# Editing a nanobody against a bacterial carrier domain-containing protein

Target, a bacterial carrier domain-containing protein: MNDLRQKITVQFHETLDATDSKLLVDELKDDTVLLDSGLDSLGFAILVARLEEELEFDPFVEMEDAVYPVTFGDFIAIYERREAQE

Starting nanobody, numbered sequentially along its chain: QVQLVESGGGLVQAGGSLRLSCAASGSFDAALATGWYRQAPGKERELVAAISVIGRTKYADSVKGRFTISRDNAKNTVYLQMNSLKPEDTAVYYCNFRVIWLGGGPVGFLAYWGKGTPVTVSS

A model of the two together, with the target as the first chain:
Amino acid sequence: MNDLRQKITVQFHETLDATDSKLLVDELKDDTVLLDSGLDSLGFAILVARLEEELEFDPFVEMEDAVYPVTFGDFIAIYERREAQE
Amino acid sequence: QVQLVESGGGLVQAGGSLRLSCAASGSFDAALATGWYRQAPGKERELVAAISVIGRTKYADSVKGRFTISRDNAKNTVYLQMNSLKPEDTAVYYCNFRVIWLGGGPVGFLAYWGKGTPVTVSS
């Protein structure tokens, strides 16, 4: 597993804790549906902000179009695609 | 749907100042980073300034020290204060407002763009 994936996974769990939310599945995996994960809309916004501070980039600032990640793996792929461009 | 209203552009002489505003209205579940982009004739659109949901700012090197981005969360409005303007700042300036939307099924990371406001800096 790469360092970026682990950072995103750790921040996902920390954001759940910070928003007093709980993971709604036994384990966060690539096929976990984001809407069923336990984060709410504010939680996703905080997650993106925390990842920007840690990673020093925000792929959503740079994107022109809407994106609709369904799963945790889809969410990670957005960051992986952006990192590969650096 | 979110609608953006940009204002504050126009013609100004070099060394002058302008303040751009972008007000968002409509419905969304949470705000993300917002910012200003610009596009001069014959060039690609470039990021000018952005401000994150936690207040972190980012500026293009060409405007650092002269432009300031800020926001008023109560009004869902973002501002770009442009000081010490130069002819090379001439461009159409676009507000970009990014949001979280859950109402369509999957988590939506949506981007809304203003129609653009022209800024012309004469020498």
């Amino acid at each position: 597993m790469n360092d970026l994936r682990q950072k995103i996974t750790v921040q996902f769990h920390e954001t759940l804790d910070a928003t007093d939310s709980k993971l709604l599945v036994d384990e966060l995996k690539d096929d976990t549906v984001l809407l069923d994960s336990g984060l709410d809309s504010l939680g996703f916004a905080i997650l993106v902000a925390r990842l920007e501070e840690e990673l020093e980039f925000d792929p959503f600032v740079e994107m022109e179009d809407a994106v609709y990640p369904v799963t945790f793996g889809d969410f990670i792929a957005i960051y992986e695609r952006r990192e590969a461009q650096e | 749907q979110v609608q953006l209203v940009e204002s504050g552009g126009g013609l100004v002489q070099a060394g002058g100042s302008l303040r751009l505003s972008c007000a968002a209205s409509g419905s969304f579940d949470a705000a993300l980073a917002t910012g200003w982009y610009r596009q001069a004739p014959g060039k690609e659109r470039e990021l000018v300034a952005a401000i994150s949901v936690i207040g972190r700012t980012k500026y293009a090197d060409s405007v650092k020290g002269r432009f300031t981005i800020s926001r008023d969360n109560a009004k869902n409005t973002v501002y770009l204060q442009m000081n010490s303007l130069k002819p090379e700042d001439t461009a159409v300036y676009y507000c970009n407002f990014r949001v979280i939307w859950l109402g369509g099924g999957p988590v939506g990371f949506l981007a809304y763009w203003g129609k653009g406001t022209p800024v012309t800096v004469s020498s």

All structures and outcomes here are computed predictions, untested by experiment.

Design 1. Applied to the starting sequence, p.Phe109Ser is predicted to disfavor binding. In the binder's CDR3, Phe109 lies against target Val48, Phe60, Pro69 and Phe75, and its backbone hydrogen-bonds with that of Val67. The serine variant cannot be placed reliably, plausibly because a small polar side chain leaves this hydrophobic pocket unfilled.

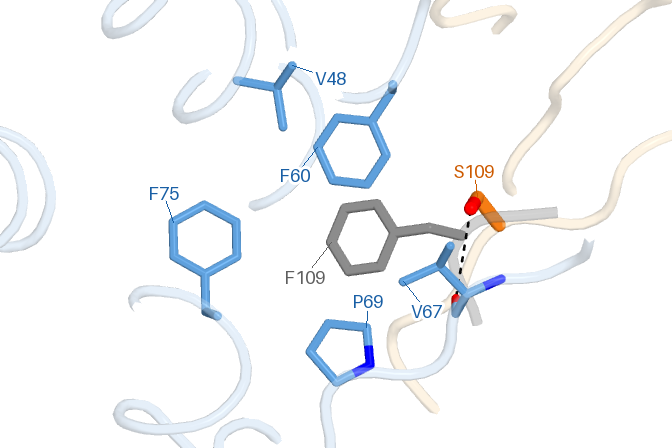
The p.Phe109Ser edit near target Val48, Phe60, Val67, Pro69 and Phe75, with the old side chain gray, the new one orange and target residues blue. Throughout, dashed lines are the polar contacts of just the one model drawn; some don't hold up in repeat predictions, and the text doesn't count them.

Design 2. The bottom line on p.Leu110Ala is poorer predicted binding. This CDR3 leucine covers target Ala66 and Tyr68, whereas alanine only grazes Ala66, suggesting that the longer nonpolar side chain matters. Binder Ala30 and Pro106 also lose contacts.

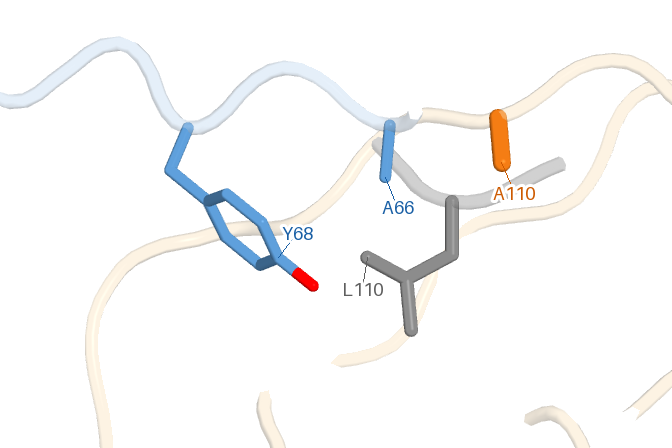
The p.Leu110Ala edit beside target Ala66 and Tyr68.

Design 3. With p.Ser52Thr, the nanobody is expected to bind more tightly. In CDR2, serine makes no consistent target contact, while threonine brushes target Ala49. The extra methyl group may steady the loop, but the contacts explain little, and binder Arg98 even loses its packing against target Phe60. This design becomes the parent sequence.

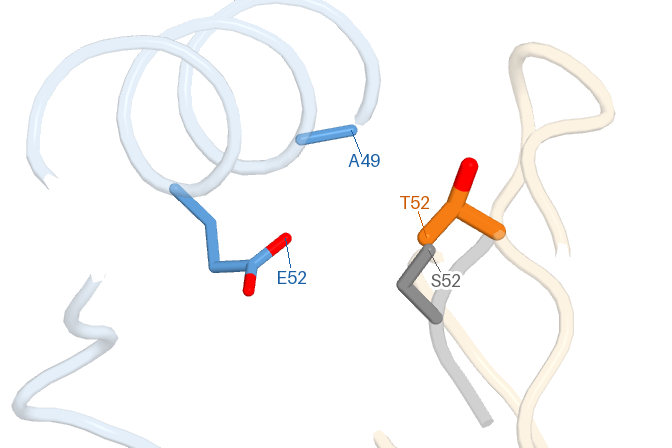
The p.Ser52Thr edit near target Ala49 and Glu52.

Design 4. The p.Ala31His change is predicted to hurt binding badly. Either CDR1 side chain only skims target Ala45. Elsewhere, binder Asp29 loses its backbone hydrogen bond to target Ser41 and binder Ile54 leaves target Ala49, so the harm may be indirect.

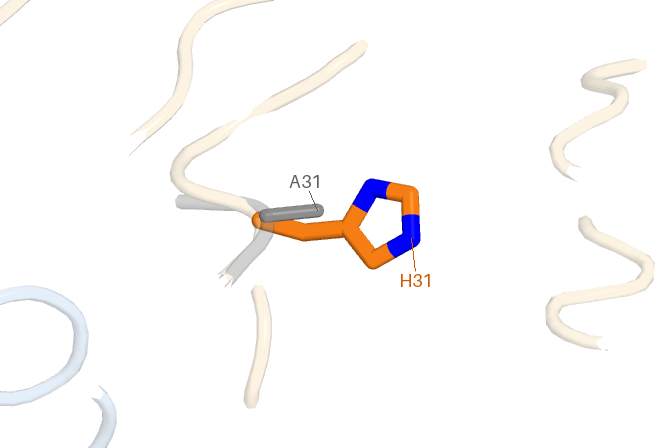
The p.Ala31His edit, with no target residue close enough to draw.

Design 5. With the parent sequence as the baseline, p.Arg56Lys/p.Leu110Ala sharply lowers predicted affinity. Lysine preserves the CDR2 salt bridge to target Glu53, and alanine still meets target Ala66. Binder Arg98 and Trp113 gain contacts, but binder Asp29 and Ala30 lose theirs with target Ser41. Design 2 makes the alanine a suspect, although this pair cannot apportion the blame.

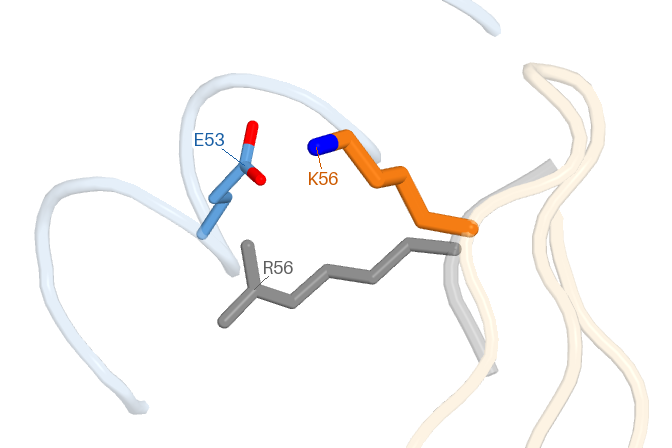
The p.Arg56Lys edit beside target Glu53.

Design 6. Applied to the parent sequence, p.Val107Phe strongly disfavors binding in the model. The CDR3 valine rests on target Leu35 and Phe44, and phenylalanine additionally reaches Leu34 and Pro69. However, binder Asp29 loses its hydrogen bond to target Ser41, and binder Pro106 leaves target Val70. The ring may be too bulky to fit without shifting the binder.

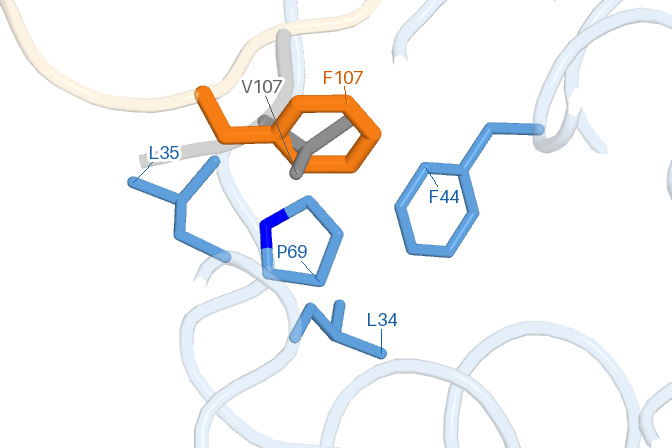
The p.Val107Phe edit among target Leu34, Leu35, Phe44 and Pro69.

Design 7. For p.Gly105Arg/p.Pro106Gly, the upshot is improved predicted binding. Both new CDR3 residues touch the target only lightly, and proline's packing against target Tyr68 and Val70 fades. Their neighbors seem to benefit: binder Val107 trades target Leu35 for Leu34 and forms a backbone hydrogen bond with Pro69, while binder Phe109 adds packing against target Val67. The loop may settle more favorably, though neither edit can be credited alone. Both enter the parent sequence.

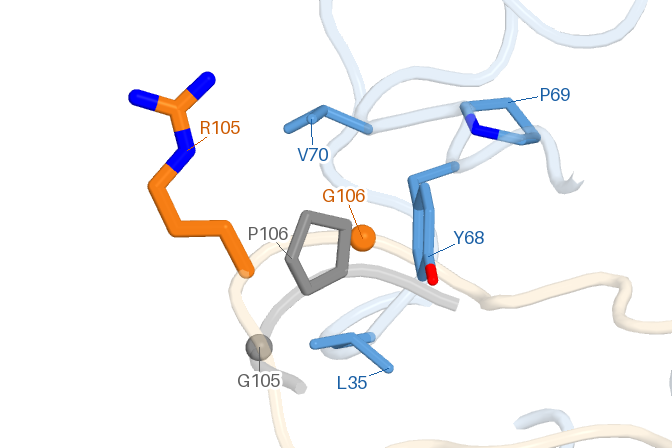
The p.Gly105Arg/p.Pro106Gly edits near target Leu35, Tyr68, Pro69 and Val70.

Design 8. With p.Ile54Leu, the nanobody is expected to bind much like the parent sequence. Both isomers sit against target Ile46, Ala49 and Arg50, so this CDR2 site appears tolerant of different branching. Isoleucine stays.

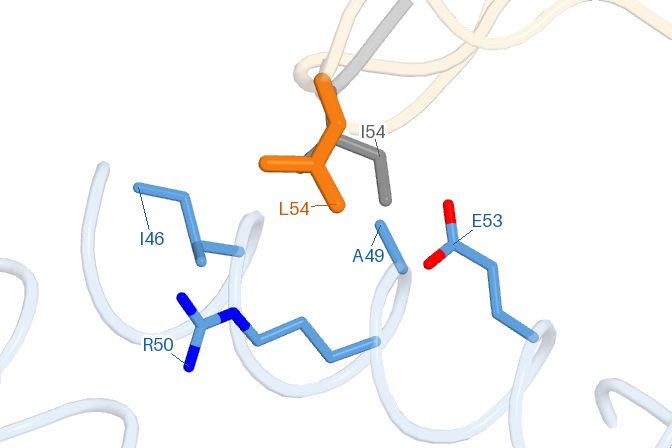
The p.Ile54Leu edit near target Ile46, Ala49, Arg50 and Glu53.

Design 9. The p.Gly108Met change hurts predicted binding. The CDR3 glycine just brushes target Val67 and Tyr68, whereas methionine presses against Ala66 and Tyr68. Despite gains elsewhere, binder Phe109 loses packing with target Val67, Leu110 with Tyr68, and Ile100 with Ser41. The added side chain may compete with its neighbors for space.

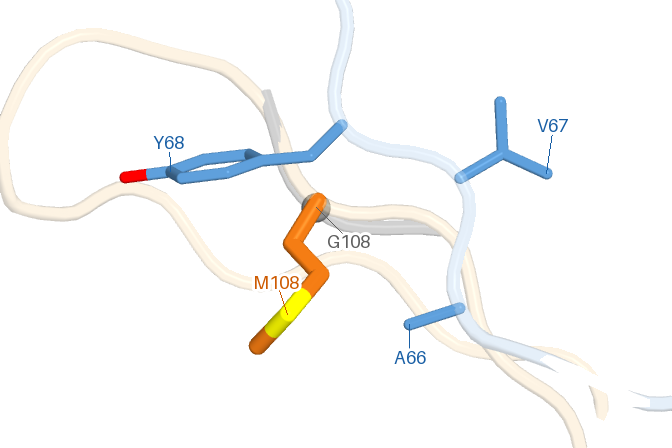
The p.Gly108Met edit beside target Ala66, Val67 and Tyr68.

Design 10. Relative to the parent sequence, p.Arg56Lys keeps predicted affinity near baseline. Both positively charged residues lie against target Glu53, and lysine forms a salt bridge there without evident benefit. This points further toward p.Leu110Ala in design 5, although the parent sequence has since changed. Arginine stays.

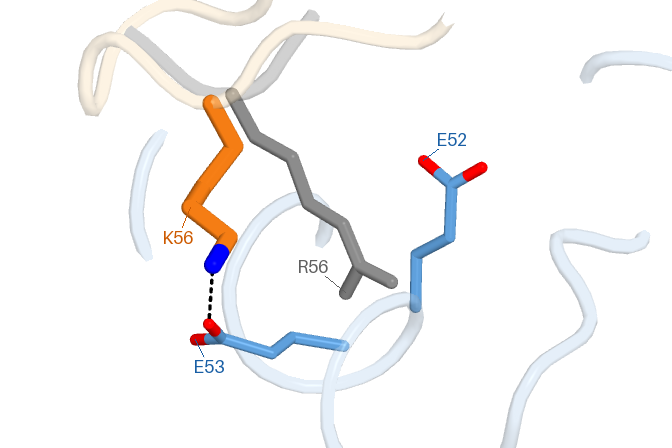
The p.Arg56Lys edit near target Glu52 and Glu53.

Design 11. Applied to the parent sequence, p.Leu32Gln is computed to disfavor binding. Glutamine retains this CDR1 position's contacts with target Ala45 and Val48, but their nonpolar side chains offer its amide no hydrogen-bond partner, a likely cost. Binder Leu110 also loses target Tyr68.

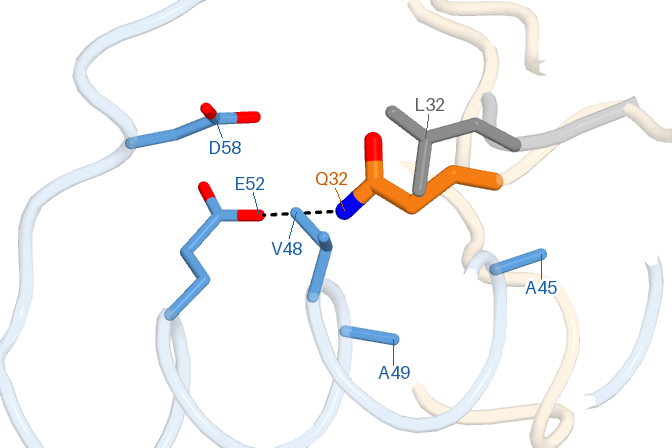
The p.Leu32Gln edit near target Ala45, Val48, Ala49, Glu52 and Asp58.

Design 12. The verdict on p.Ile54Asn is much poorer predicted binding. Asparagine hydrogen-bonds to target Glu52 and the backbone of Ala49, but gives up isoleucine's packing against Ile46 and Arg50. Binder Val53 loses target Ile46 too. Since leucine is tolerated here, nonpolar coverage of this helix seems worth more than the new hydrogen bonds.

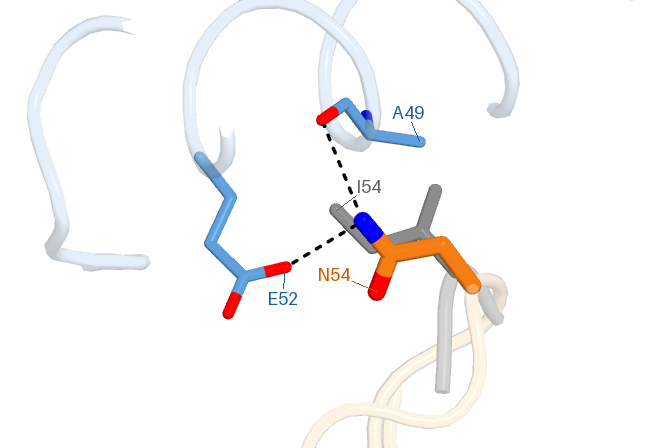
The p.Ile54Asn edit near target Ala49 and Glu52, with the old binder superimposed on the new pose.

Design 13. With p.Ile100Val/p.Gly108Met, the nanobody is expected to bind more loosely. In CDR3, valine keeps isoleucine's contacts with target Ser41 and Ala45. Methionine again occupies target Ala66 and Tyr68, while binder Phe109 and Leu110 lose the same packing as in design 9. Methionine could thus account for the decline, leaving valine's own effect unknown.

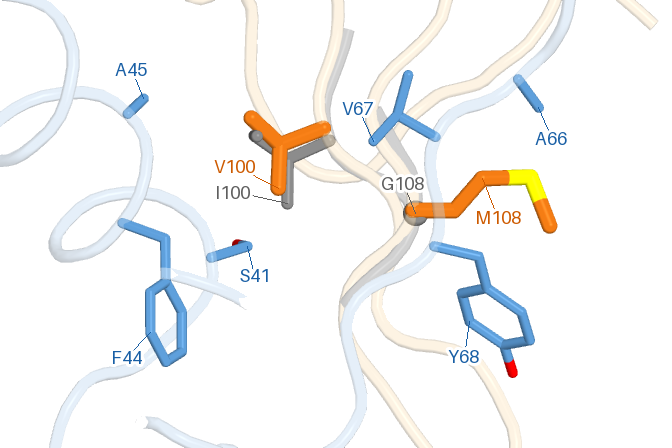
The p.Ile100Val/p.Gly108Met edits near target Ser41, Phe44, Ala45, Ala66, Val67 and Tyr68.

Design 14. The p.Leu102Tyr change is predicted to hurt binding severely. The CDR3 leucine touches target Leu35 and Ser41. Tyrosine extends to Leu39, Asp40 and Phe44 and hydrogen-bonds to the backbones of Leu35 and Leu39. Yet binder Asp29 and Ile100 lose their hold on target Ser41, and binder Ile54 leaves target Ala49. As in design 6, a larger ring seems to gain contacts locally while disturbing the wider fit.

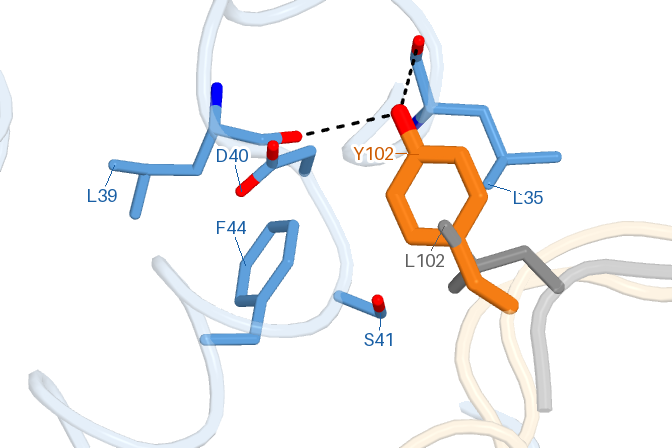
The p.Leu102Tyr edit among target Leu35, Leu39, Asp40, Ser41 and Phe44.

Design 15. Taking the parent sequence as the baseline, p.Ala31Ile raises predicted affinity. Like alanine, isoleucine only skims target Ala45, although distant binder Val107 regains target Leu35. Isoleucine may support CDR1 in a way histidine cannot, but the direct contacts do not explain the difference. The edit joins the parent sequence.

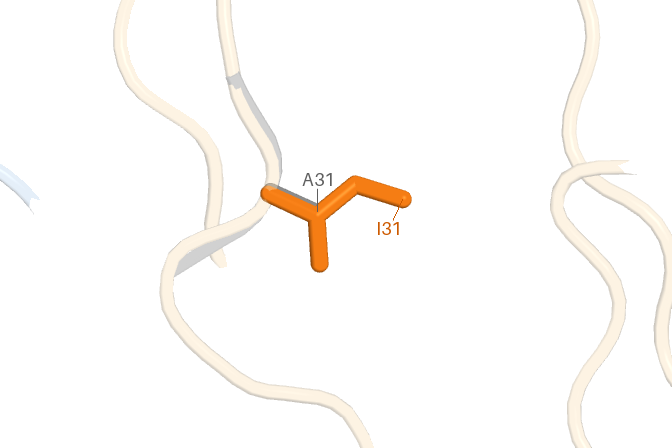
The p.Ala31Ile edit, with no target residue near enough to show.

Design 16. Applied to the parent sequence, p.Ile54Leu/p.Leu110Ala disfavors binding in the prediction. Leucine at 54 keeps target Ile46 and Ala49 but loses Arg50, while alanine at 110 still meets target Ala66. Given designs 2 and 8, shortening Leu110 is the likelier cause.

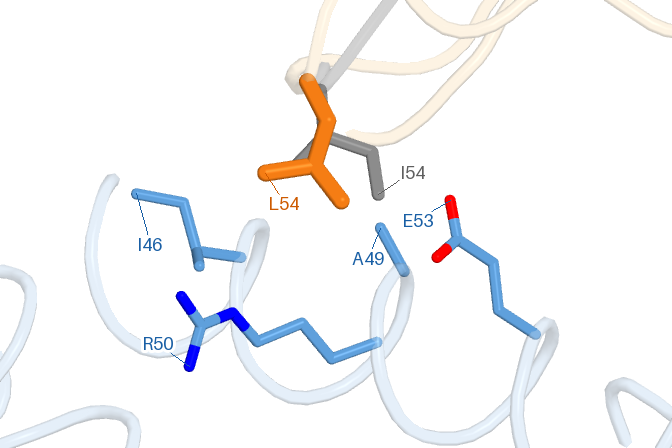
The p.Ile54Leu edit near target Ile46, Ala49, Arg50 and Glu53.

Design 17. The net result of p.Ile54Leu/p.Arg56Lys is essentially unaffected predicted binding. Leucine preserves the contacts with target Ile46, Ala49 and Arg50. Lysine only grazes target Glu53, dropping arginine's salt bridge, which suggests that this pairing is dispensable. Neither edit is kept.

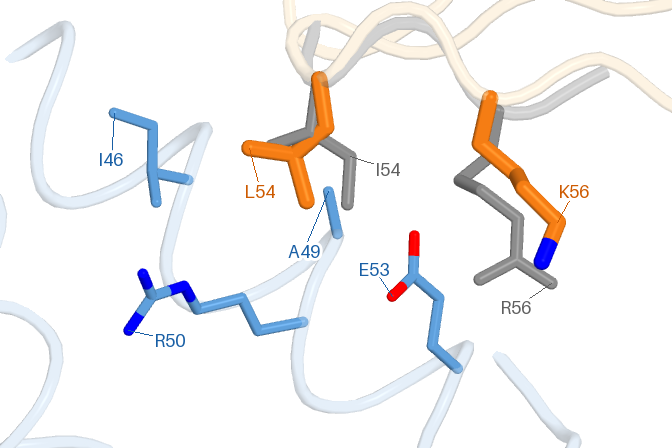
The p.Ile54Leu/p.Arg56Lys edits near target Ile46, Ala49, Arg50 and Glu53.

Design 18. With p.Ile31Leu/p.Phe109Leu, the nanobody is expected to bind more weakly. Position 31 still only brushes target Ala45. Leucine at 109 keeps target Phe60, Pro69 and Val67, including the backbone hydrogen bond, but no longer reaches Val48 or Phe75. An underfilled pocket would fit design 1, though the two edits are not separated here.

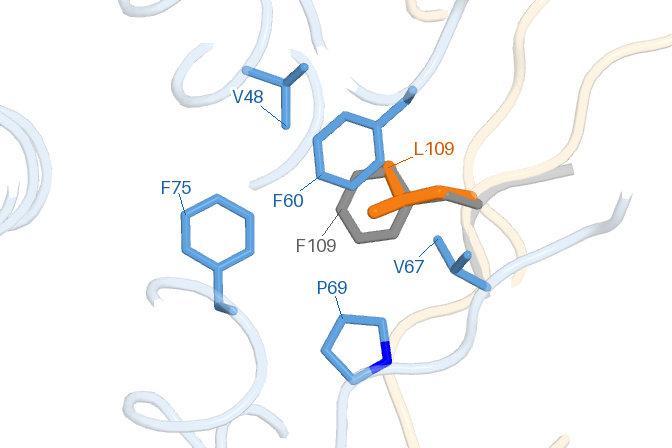
The p.Phe109Leu edit among target Val48, Phe60, Val67, Pro69 and Phe75.

The best overall is design 15, carrying p.Ala31Ile/p.Ser52Thr/p.Gly105Arg/p.Pro106Gly. It has a confidently modelled interface and is predicted to bind far better than the starting nanobody.

Final sequence: QVQLVESGGGLVQAGGSLRLSCAASGSFDAILATGWYRQAPGKERELVAAITVIGRTKYADSVKGRFTISRDNAKNTVYLQMNSLKPEDTAVYYCNFRVIWLGGRGVGFLAYWGKGTPVTVSS

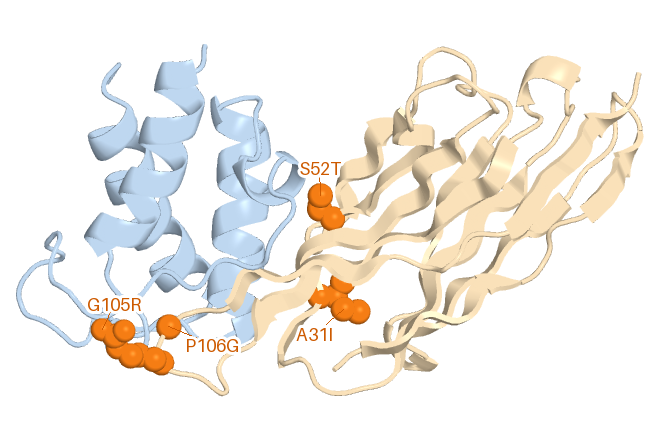
The final complex, with the target pale blue, the binder pale orange and side chains that differ from the start as orange spheres.

Against this target, the predictions favor a largely hydrophobic interface with closely matched side-chain sizes. In the binder's CDR3, they favor aromatic Phe109 in the pocket formed by target Val48, Phe60, Pro69 and Phe75, flanked by Gly108 and Leu110. Aliphatic Val107 and Leu102 suit the surface around target Leu35, and the backbones of binder residues 107 and 109 pair with target Pro69 and Val67. Nonpolar binder Leu32 and isoleucine or leucine at 54 cover the target helix around Ala45 and Ala49. Binder Arg56, Lys58 and Arg98 meet target Glu53, Glu52 and Asp58, with lysine also tolerated at 56.

The predicted gains come from the binder's margins, where direct contact is slight: Ile31, Thr52, and Arg105 together with Gly106. The models argue against shrinking binder residues 109 or 110, placing polar amides at 32 or 54, and introducing histidine at 31, methionine at 108 or aromatic rings at 102 or 107. They also favor preserving the backbone hydrogen bond from binder Asp29 to target Ser41, whose loss accompanies most of the steepest predicted declines.